The target is a DUF6855 domain-containing protein from an unclassified Phycicoccus.

Target sequence: MGAGTKDDPWTLRTPPGSGDYTMYRDDDTDPPQLVCQVGSTRLTYDARVIDDLHAWLREQGDWVPLGSADEQKPAKDGTVEAWARSEGNPLGGWYGLRKGYRGRVGMYLPPLLEELGLAEVEHQPRNNRMRAI

Starting nanobody, numbered sequentially along the chain: QVKLQESGGGLVQPGGSLRLSCASSVPVRSADNVGWYRQAPGKQRELVAGIAFDGDPTYADSVKGRFTISRDDAKNTVFLQMNSLTTEDTAVYYCNAEYFLNDELHEYWGQGTQVTVSS

Folding the sequences together gives this model.
Amino acid sequence: MGAGTKDDPWTLRTPPGSGDYTMYRDDDTDPPQLVCQVGSTRLTYDARVIDDLHAWLREQGDWVPLGSADEQKPAKDGTVEAWARSEGNPLGGWYGLRKGYRGRVGMYLPPLLEELGLAEVEHQPRNNRMRAI
Amino acid sequence: QVKLQESGGGLVQPGGSLRLSCASSVPVRSADNVGWYRQAPGKQRELVAGIAFDGDPTYADSVKGRFTISRDDAKNTVFLQMNSLTTEDTAVYYCNAEYFLNDELHEYWGQGTQVTVSS
Repeated sequence: MGAGTKDDPWTLRTPPGSGDYTMYRDDDTDPPQLVCQVGSTRLTYDARVIDDLHAWLREQGDWVPLGSADEQKPAKDGTVEAWARSEGNPLGGWYGLRKGYRGRVGMYLPPLLEELGLAEVEHQPRNNRMRAI
Repeated sequence: QVKLQESGGGLVQPGGSLRLSCASSVPVRSADNVGWYRQAPGKQRELVAGIAFDGDPTYADSVKGRFTISRDDAKNTVFLQMNSLTTEDTAVYYCNAEYFLNDELHEYWGQGTQVTVSS
């Protein structure tokens, strides 16, 4: 378990357990960012996404399906991914990403919240869900 | 399946220019990374230039200042403008792209286009 810094990042697995990636928090930016590295792909989120997702999960009060992160298709209603793409979330669907980039929140954020003790996450091959602690 | 098709290779004299094109069957704007690699006879394939969906272009040291990668999302095409060519640029040039499909990252390669720099 890493410290969540650039030199000692969190090392994480996707909810199905099929992929490895890292994340770290960068407080030297304003606003602070989460930096996610999956192979050669780098995704940068506004770090508030951690707290915003956690608060939203608490409001749901039950298990929430993660949804497919496939950016070629609309997100299914009622999923974490759909919330993350919604203009109704606290940042209007982009979490500091360039407009039009969805960020695959339902894939990469749940294992981080689990690592931080903020959520429980299912780890089935498909159709995983999460809930707030 | 993603298909990548290169074009624009050929024979050119030293000091000349070529522009390579790579057409993708999936929107280039949705790719995580696109780039150009090259392989000269007897050598390993090497990165020439790349561009991430959210980043500035990157270049191998050997081509900086001479080559320019660009992306035209409306034409669904990636370009490599190659100026001030030398014989050491002779190689097969390959288009490469990474796409996030079916909840996984996938890497795709074109068939390659020959660039030959010769007097």

All structures and outcomes here are computational predictions, untested by experiment.

Swapping Asn33 to Glu, Phe53 to Asn, Leu101 to Ala and Leu105 to Tyr is predicted to leave the nanobody a much weaker binder. In the starting design, the first reference, Asn33 (CDR1) hydrogen-bonds to target Ser40, Phe53 (CDR2) rests against target Leu43 and Tyr101, and Leu105 (CDR3) lies on target Val38. Binder Leu101 has no steady partner. The variant cannot be placed reliably, perhaps because polar and greasy contacts are disturbed together.

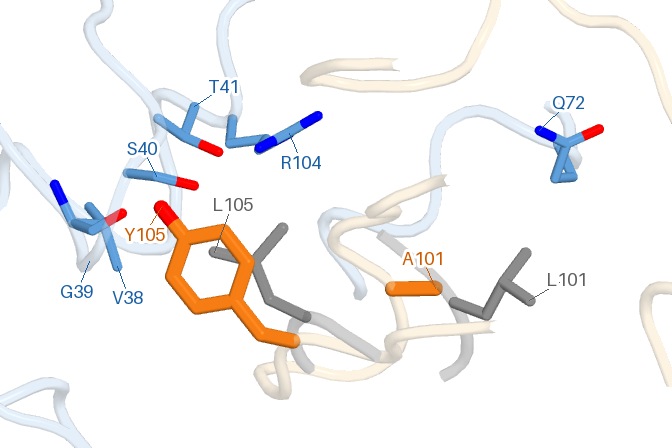
Leu105 to Tyr and Leu101 to Ala, overlaid on the reference pose near target Val38 to Thr41, with old side chains gray, new ones orange and target residues blue. Here and below, any dashes link polar atoms that lie close in one sampled model; the text follows the consensus of the predictions, so the two can differ.

Once Glu98 to Asp, Asn102 to Gly and Leu105 to Val are introduced, the nanobody is expected to bind far more weakly. In the reference CDR3, Glu98 hydrogen-bonds to target Ser40, Asn102 grazes target Asp70 and Leu105 meets target Val38. All three side chains shrink, but without a dependable pose the loss cannot be assigned to any one.

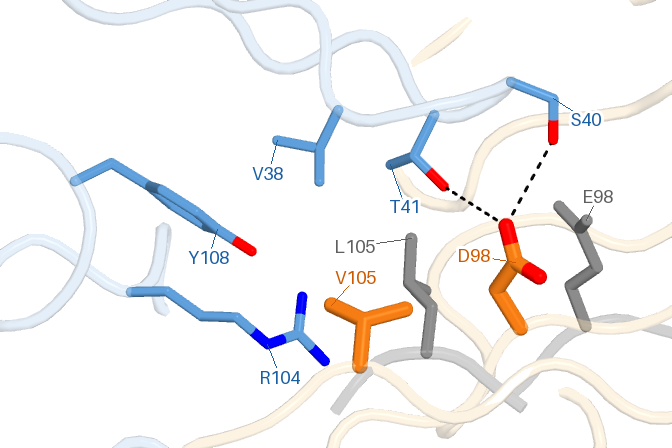
Glu98 to Asp and Leu105 to Val, with target Val38, Ser40, Thr41 and Tyr108.

Affinity annotation (Asn33 to Ser, Ala52 to Asn): a predicted decline from the reference. Serine may be too short to keep the hydrogen bonds from binder Asn33 to the side chain and backbone of target Ser40. Ala52, in CDR2, has no steady contact to lose. The variant's placement is too uncertain to show what either new residue does.

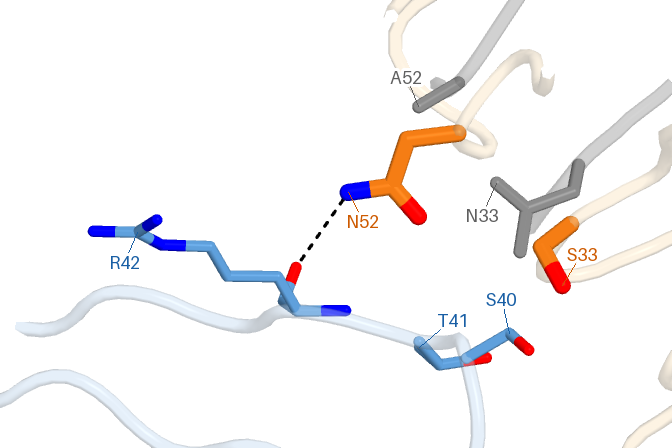
Asn33 to Ser and Ala52 to Asn, beside target Ser40, Thr41 and Arg42.

Swapping Asp32 to Asn and Asp103 to Gly gives a much weaker binder in the prediction. Binder Asp32 (CDR1) hydrogen-bonds to target Thr41 and forms a salt bridge with target Arg104. Binder Asp103 (CDR3) hydrogen-bonds to target Ser68 and the backbone of Ala69 and Ala69's neighbor Asp70. Removing both carboxylates plausibly costs these anchors, and no clear binding mode emerges.

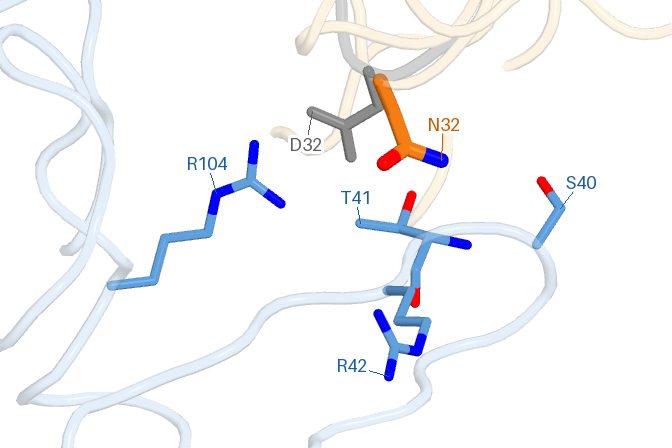
Asp32 to Asn, overlaid on the reference pose near target Thr41 and Arg104.

Once Glu98 to Asp, Asn102 to Gly and Glu104 to Gly are introduced, predicted binding weakens. Of these binder residues, only Glu98 has a firm contact, with target Ser40. Two new glycines could make CDR3 too flexible, but the variant's position is unresolved and the contacts do not settle the cause.

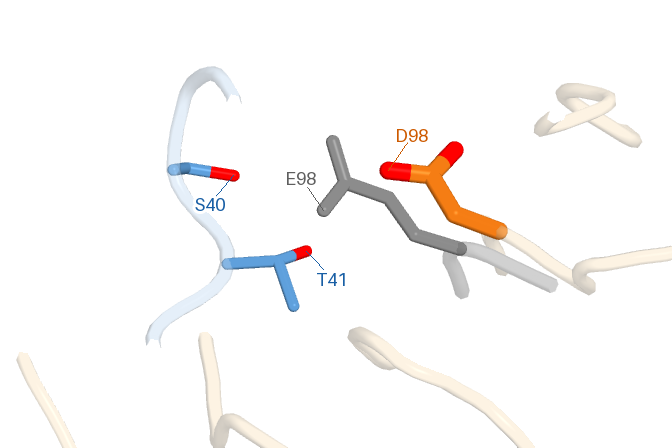
Glu98 to Asp, next to target Ser40 and Thr41.

Affinity annotation (Thr58 to Tyr, Glu98 to Asp, Glu107 to Gln): a predicted improvement, and this variant becomes the reference. Where binder Glu98 reaches only target Ser40, the shorter Asp98 hydrogen-bonds to the backbone of Ser40 and Thr41 and to the Thr41 hydroxyl. A compact carboxylate seems to suit this loop-to-strand junction, although Asp98 also appears in two weaker variants, so context matters.

Binder positions 107 and 58 previously lacked steady contacts. Now Gln107 lies against target Gly39 and hydrogen-bonds to Ser40, which Tyr58 (CDR2) brushes. Binder Tyr37 and Asn96 also gain bonds to Ser40, and binder Asp54 pairs with target Arg98, while binder Asp32 loses its bond to Thr41. The three swaps share the credit.

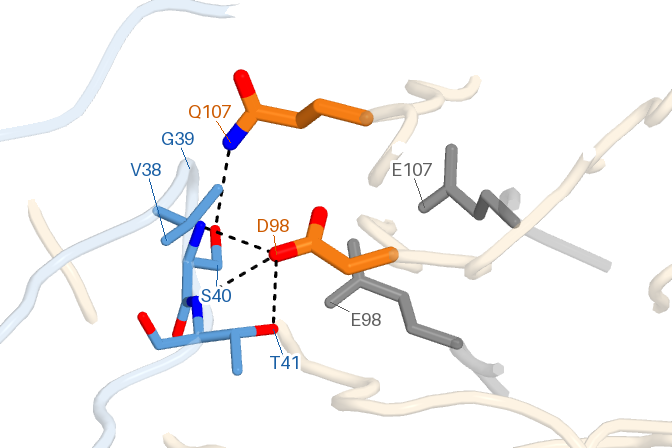
Glu98 to Asp and Glu107 to Gln, along target Val38 to Thr41.

Swapping Val34 to Ile and Glu104 to Gly is expected to weaken binding greatly. Val34, in CDR1, makes no steady contact, but in the new reference binder Glu104 hydrogen-bonds to target Ser18. Glycine cannot supply that side-chain bond and may loosen CDR3. The variant has no trustworthy pose in which to check this.

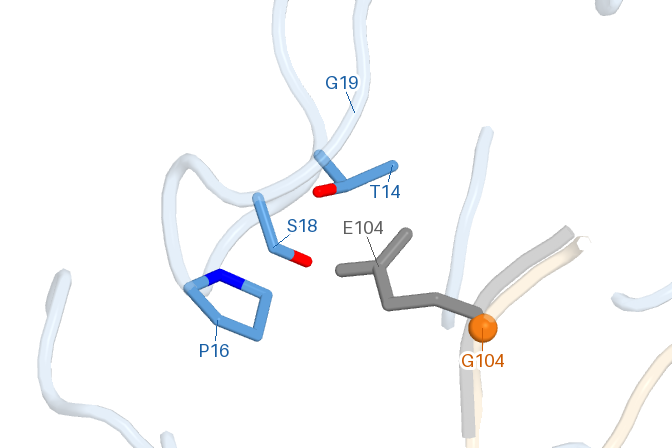
Glu104 to Gly, near target Thr14, Pro16, Ser18 and Gly19.

Once Asp54 to Ser, Tyr58 to Phe, Asn96 to Leu and Asp103 to Gln are introduced, the nanobody becomes a far weaker predicted binder. Binder Asp54 loses the charge that pairs with target Arg98, and Leu96 cannot replace the hydrogen bond from Asn96 to target Ser40. Binder Asp103's bond to target Ser68 is also at risk, and Tyr58 sheds its hydroxyl near Ser40. These combined polar losses may explain why the variant finds no convincing position.

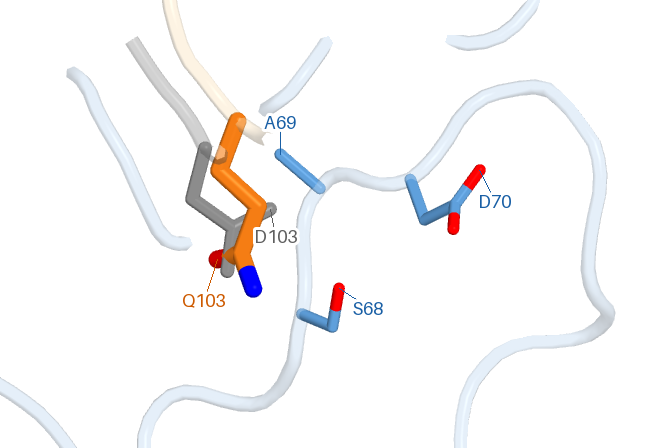
Asp103 to Gln, beside target Ser68, Ala69 and Asp70.

Affinity annotation (Asp98 to Glu, Leu105 to Trp): a steep predicted decline from the reference. Restoring glutamate lengthens the binder side chain that bonds closely with target Ser40 and Thr41. Tryptophan adds a large ring where binder Leu105 sits against target Val38 and Thr41. Crowding is a reasonable guess, though the modelled placement is too doubtful to confirm it.

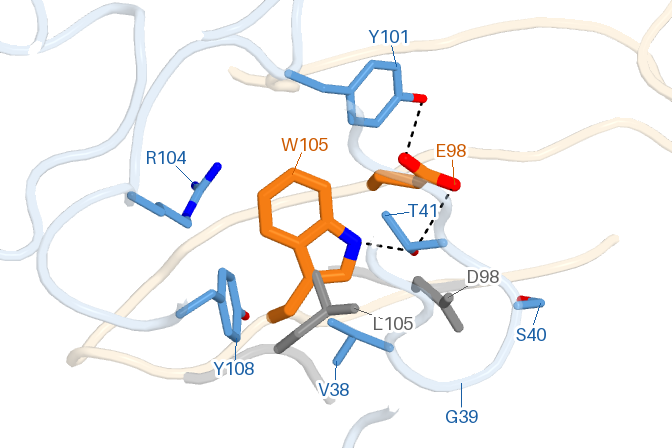
Leu105 to Trp and Asp98 to Glu, with target Val38 to Thr41, Arg104 and Tyr108.

Swapping Asp32 to Trp, Asp98 to Tyr and Phe100 to Trp leaves a weaker predicted binder, in a shifted pose. Binder Trp32 lies against target Thr41, Tyr101 and Arg104, but forfeits the aspartate's salt bridges to target Arg102 and Arg104. Binder Tyr98 trades the bonds to Ser40 and Thr41 for one to the target's Asp20 backbone, and rests on Val38 and Gly39. Binder Trp100 keeps the contacts with target Ala69 and Arg104 and adds Met107. The extra aromatic surface apparently does not repay the polar losses, which include binder Tyr37's bond to Ser40.

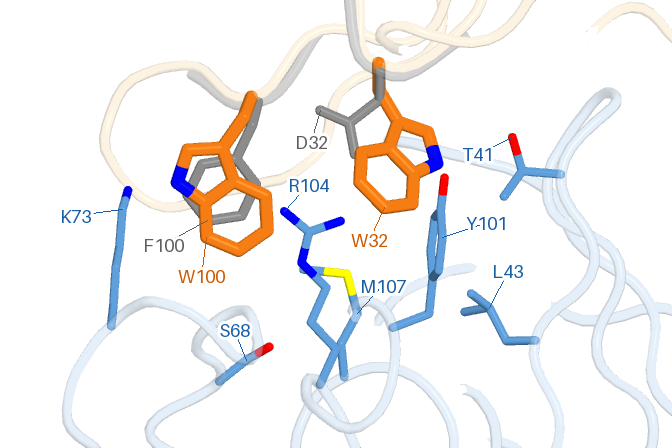
Asp32 to Trp and Phe100 to Trp near target Thr41, Tyr101, Arg104 and Met107, with the old binder overlaid on the new pose.

Once Phe53 to Pro and Tyr58 to Phe are introduced, modelled binding falls sharply. The ring of binder Phe53 lies against target Tyr101 and Arg102. Proline removes that ring and may distort CDR2, while Phe58 lacks the hydroxyl of a tyrosine that only skims target Ser40. The variant does not settle on the target, and the two effects cannot be separated.

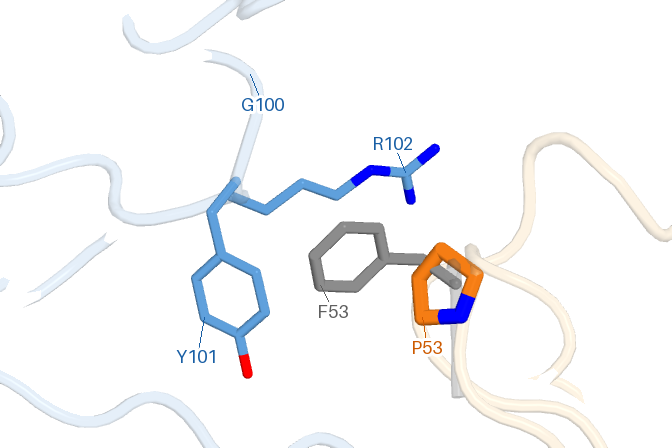
Phe53 to Pro, overlaid on the reference pose by target Gly100, Tyr101 and Arg102.

Affinity annotation (Asn33 to Gly, Ala52 to Asn, Asn102 to Gly, Leu105 to Val): a predicted improvement, and all four swaps enter the reference. Binder Asn52 reaches target Arg42 and hydrogen-bonds to its backbone, where alanine had no steady contact. An amide suits the exposed edge of a strand. Gly33 only brushes target Ser40 and Thr41, and losing its side chain may let the binder approach more closely. Val105 touches target Val38 and Tyr108 lightly, and binder position 102 still has no steady partner.

Elsewhere, binder Tyr58 gains a bond to target Gln37, and bonds to target Thr41 pass from binder Asp98 to Asp32. Asn52, Gly102 and Val105 have each appeared in weaker variants, so the gain seems to depend on the combination and its background.

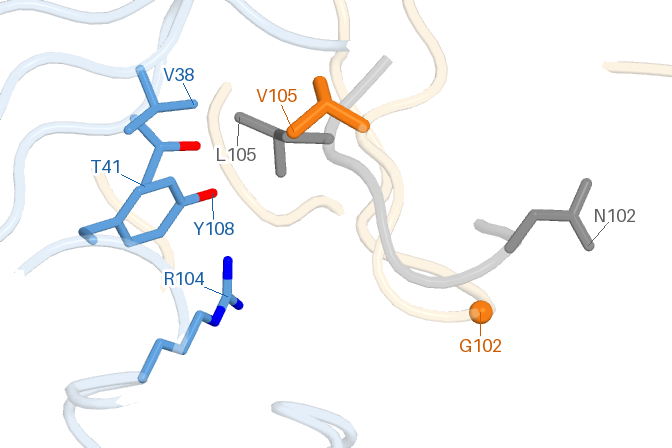
Leu105 to Val and Asn102 to Gly, with target Val38, Thr41, Arg104 and Tyr108.

Swapping Val34 to Ile and Leu101 to Arg is predicted to make a stronger binder, which becomes the reference. Direct contacts do not explain this: binder Ile34 grazes target Ser40 just as valine does, and binder Arg101 has no steady partner. The effect may be indirect, since binder Asp98 regains its bonds to target Thr41 as Asp32 lets go. Ile34's presence here suggests that Glu104 to Gly caused the trouble when those two were paired, though the background differs.

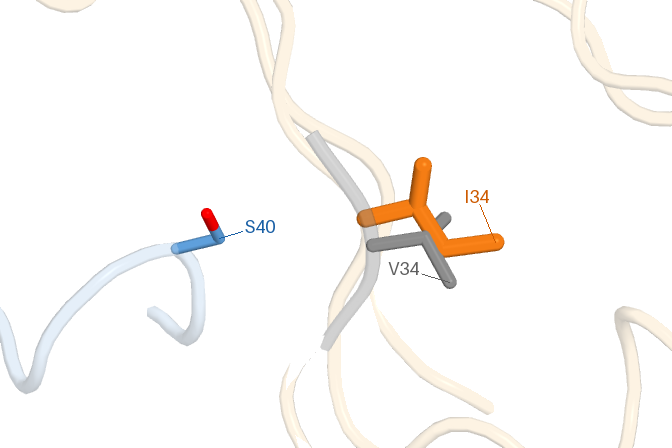
Val34 to Ile, near target Ser40.

Once Asp54 to Glu, Tyr58 to Leu and Phe100 to Tyr are introduced, the nanobody is expected to bind much more weakly. Binder Tyr58 now lies against target Gln37 and Arg42 and hydrogen-bonds to Gln37 and the Ser40 backbone, bonds that leucine's side chain cannot make. Tyr100 adds a hydroxyl where binder Phe100 fits against target Val38, Thr41 and Arg104. Binder Asp54 no longer has a steady contact, so the other two swaps are likelier causes, though the variant's pose is uncertain.

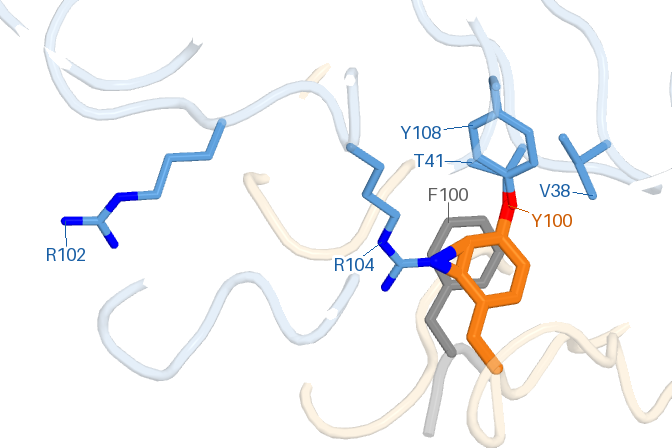
Phe100 to Tyr, among target Val38, Thr41, Arg102, Arg104 and Tyr108.

Affinity annotation (Asp32 to Leu, Gly33 to Pro, Asn52 to Ser, Asp54 to Val): a large predicted decline from the reference. The backbone of binder Gly33 hydrogen-bonds to target Thr41, and proline, rigid and lacking an amide hydrogen, could disrupt that. Ser52 may fall short of the target Arg42 backbone. The binder's two aspartates have little direct contact to lose. No reliable pose is available to test these ideas.

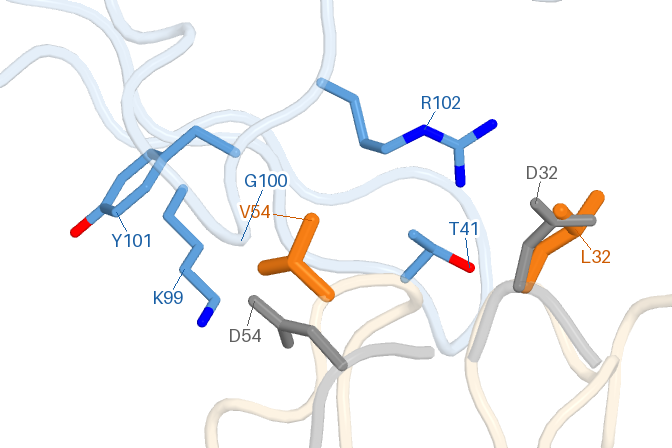
Asp54 to Val and Asp32 to Leu, overlaid on the reference pose near target Thr41 and Lys99 to Arg102.

Swapping Asp32 to Tyr, Gly35 to Ser, Asn52 to Gln and Asp98 to Gln leaves a much weaker binder by prediction, although many contacts survive. Binder Tyr32 finds target Glu71, Ser35 skims target Ser40 as glycine does, and Gln52 keeps the bond to the target Arg42 backbone. Binder Gln98 bonds to target Val38, Ser40 and Thr41, but loses the Thr41 backbone and the close fit against Gly39 and Ser40. Binder Gly33 and Tyr37 also lose bonds to Thr41 and Ser40, respectively. The larger side chains may prop the binder away from this loop.

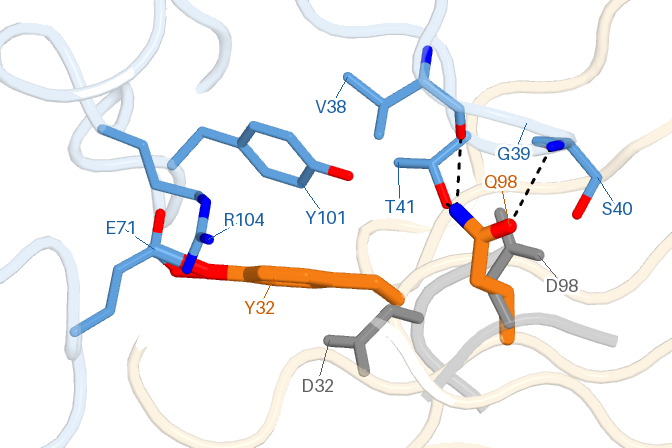
Asp98 to Gln and Asp32 to Tyr, with target Val38 to Thr41, Glu71 and Tyr101.

The best design overall is the reference reached with Val34 to Ile and Leu101 to Arg. It also carries Gly33, Asn52, Tyr58, Asp98, Gly102, Val105 and Gln107. It is predicted to bind far better than the starting nanobody, with moderate confidence in the interface.

Final sequence: QVKLQESGGGLVQPGGSLRLSCASSVPVRSADGIGWYRQAPGKQRELVAGINFDGDPYYADSVKGRFTISRDDAKNTVFLQMNSLTTEDTAVYYCNADYFRGDEVHQYWGQGTQVTVSS

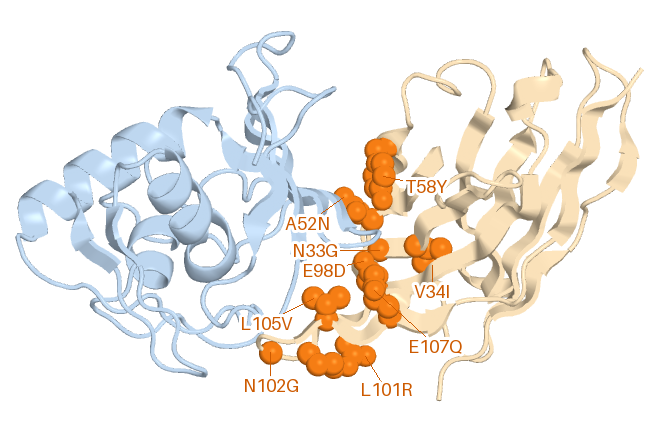
The whole final complex, with the target pale blue, the binder pale orange and side chains that differ from the start as orange spheres.

The predictions favor a close, hydrogen-bonded fit around target Gln37 to Arg42, centered on Ser40 and Thr41. On the binder, that means a short carboxylate at 98, Tyr37 and Asn96 to bond with Ser40, and glycine at 33, whose backbone meets Thr41. An amide at 52 serves the target's Arg42 backbone, and tyrosine at 58 offers both a ring and a hydroxyl to the Gln37 side of the site. Binder Phe100 covers target Val38, Thr41 and Arg104, while binder Gly102 and Asp103 bond to target Arg104 and the Ala69 backbone, respectively. At the edge, binder Asp61 pairs with target Lys6, a contact no swap tests.

The predictions disfavor variants with longer side chains at binder position 98, large aromatics at 32 or 105, proline at 33 or 53, glycine at 103 or 104, or replacements for Tyr58 or Phe100. Every swap comes in a group, so these preferences are inferences from combinations, and a swap that accompanies a loss in one setting can be part of a gain in another.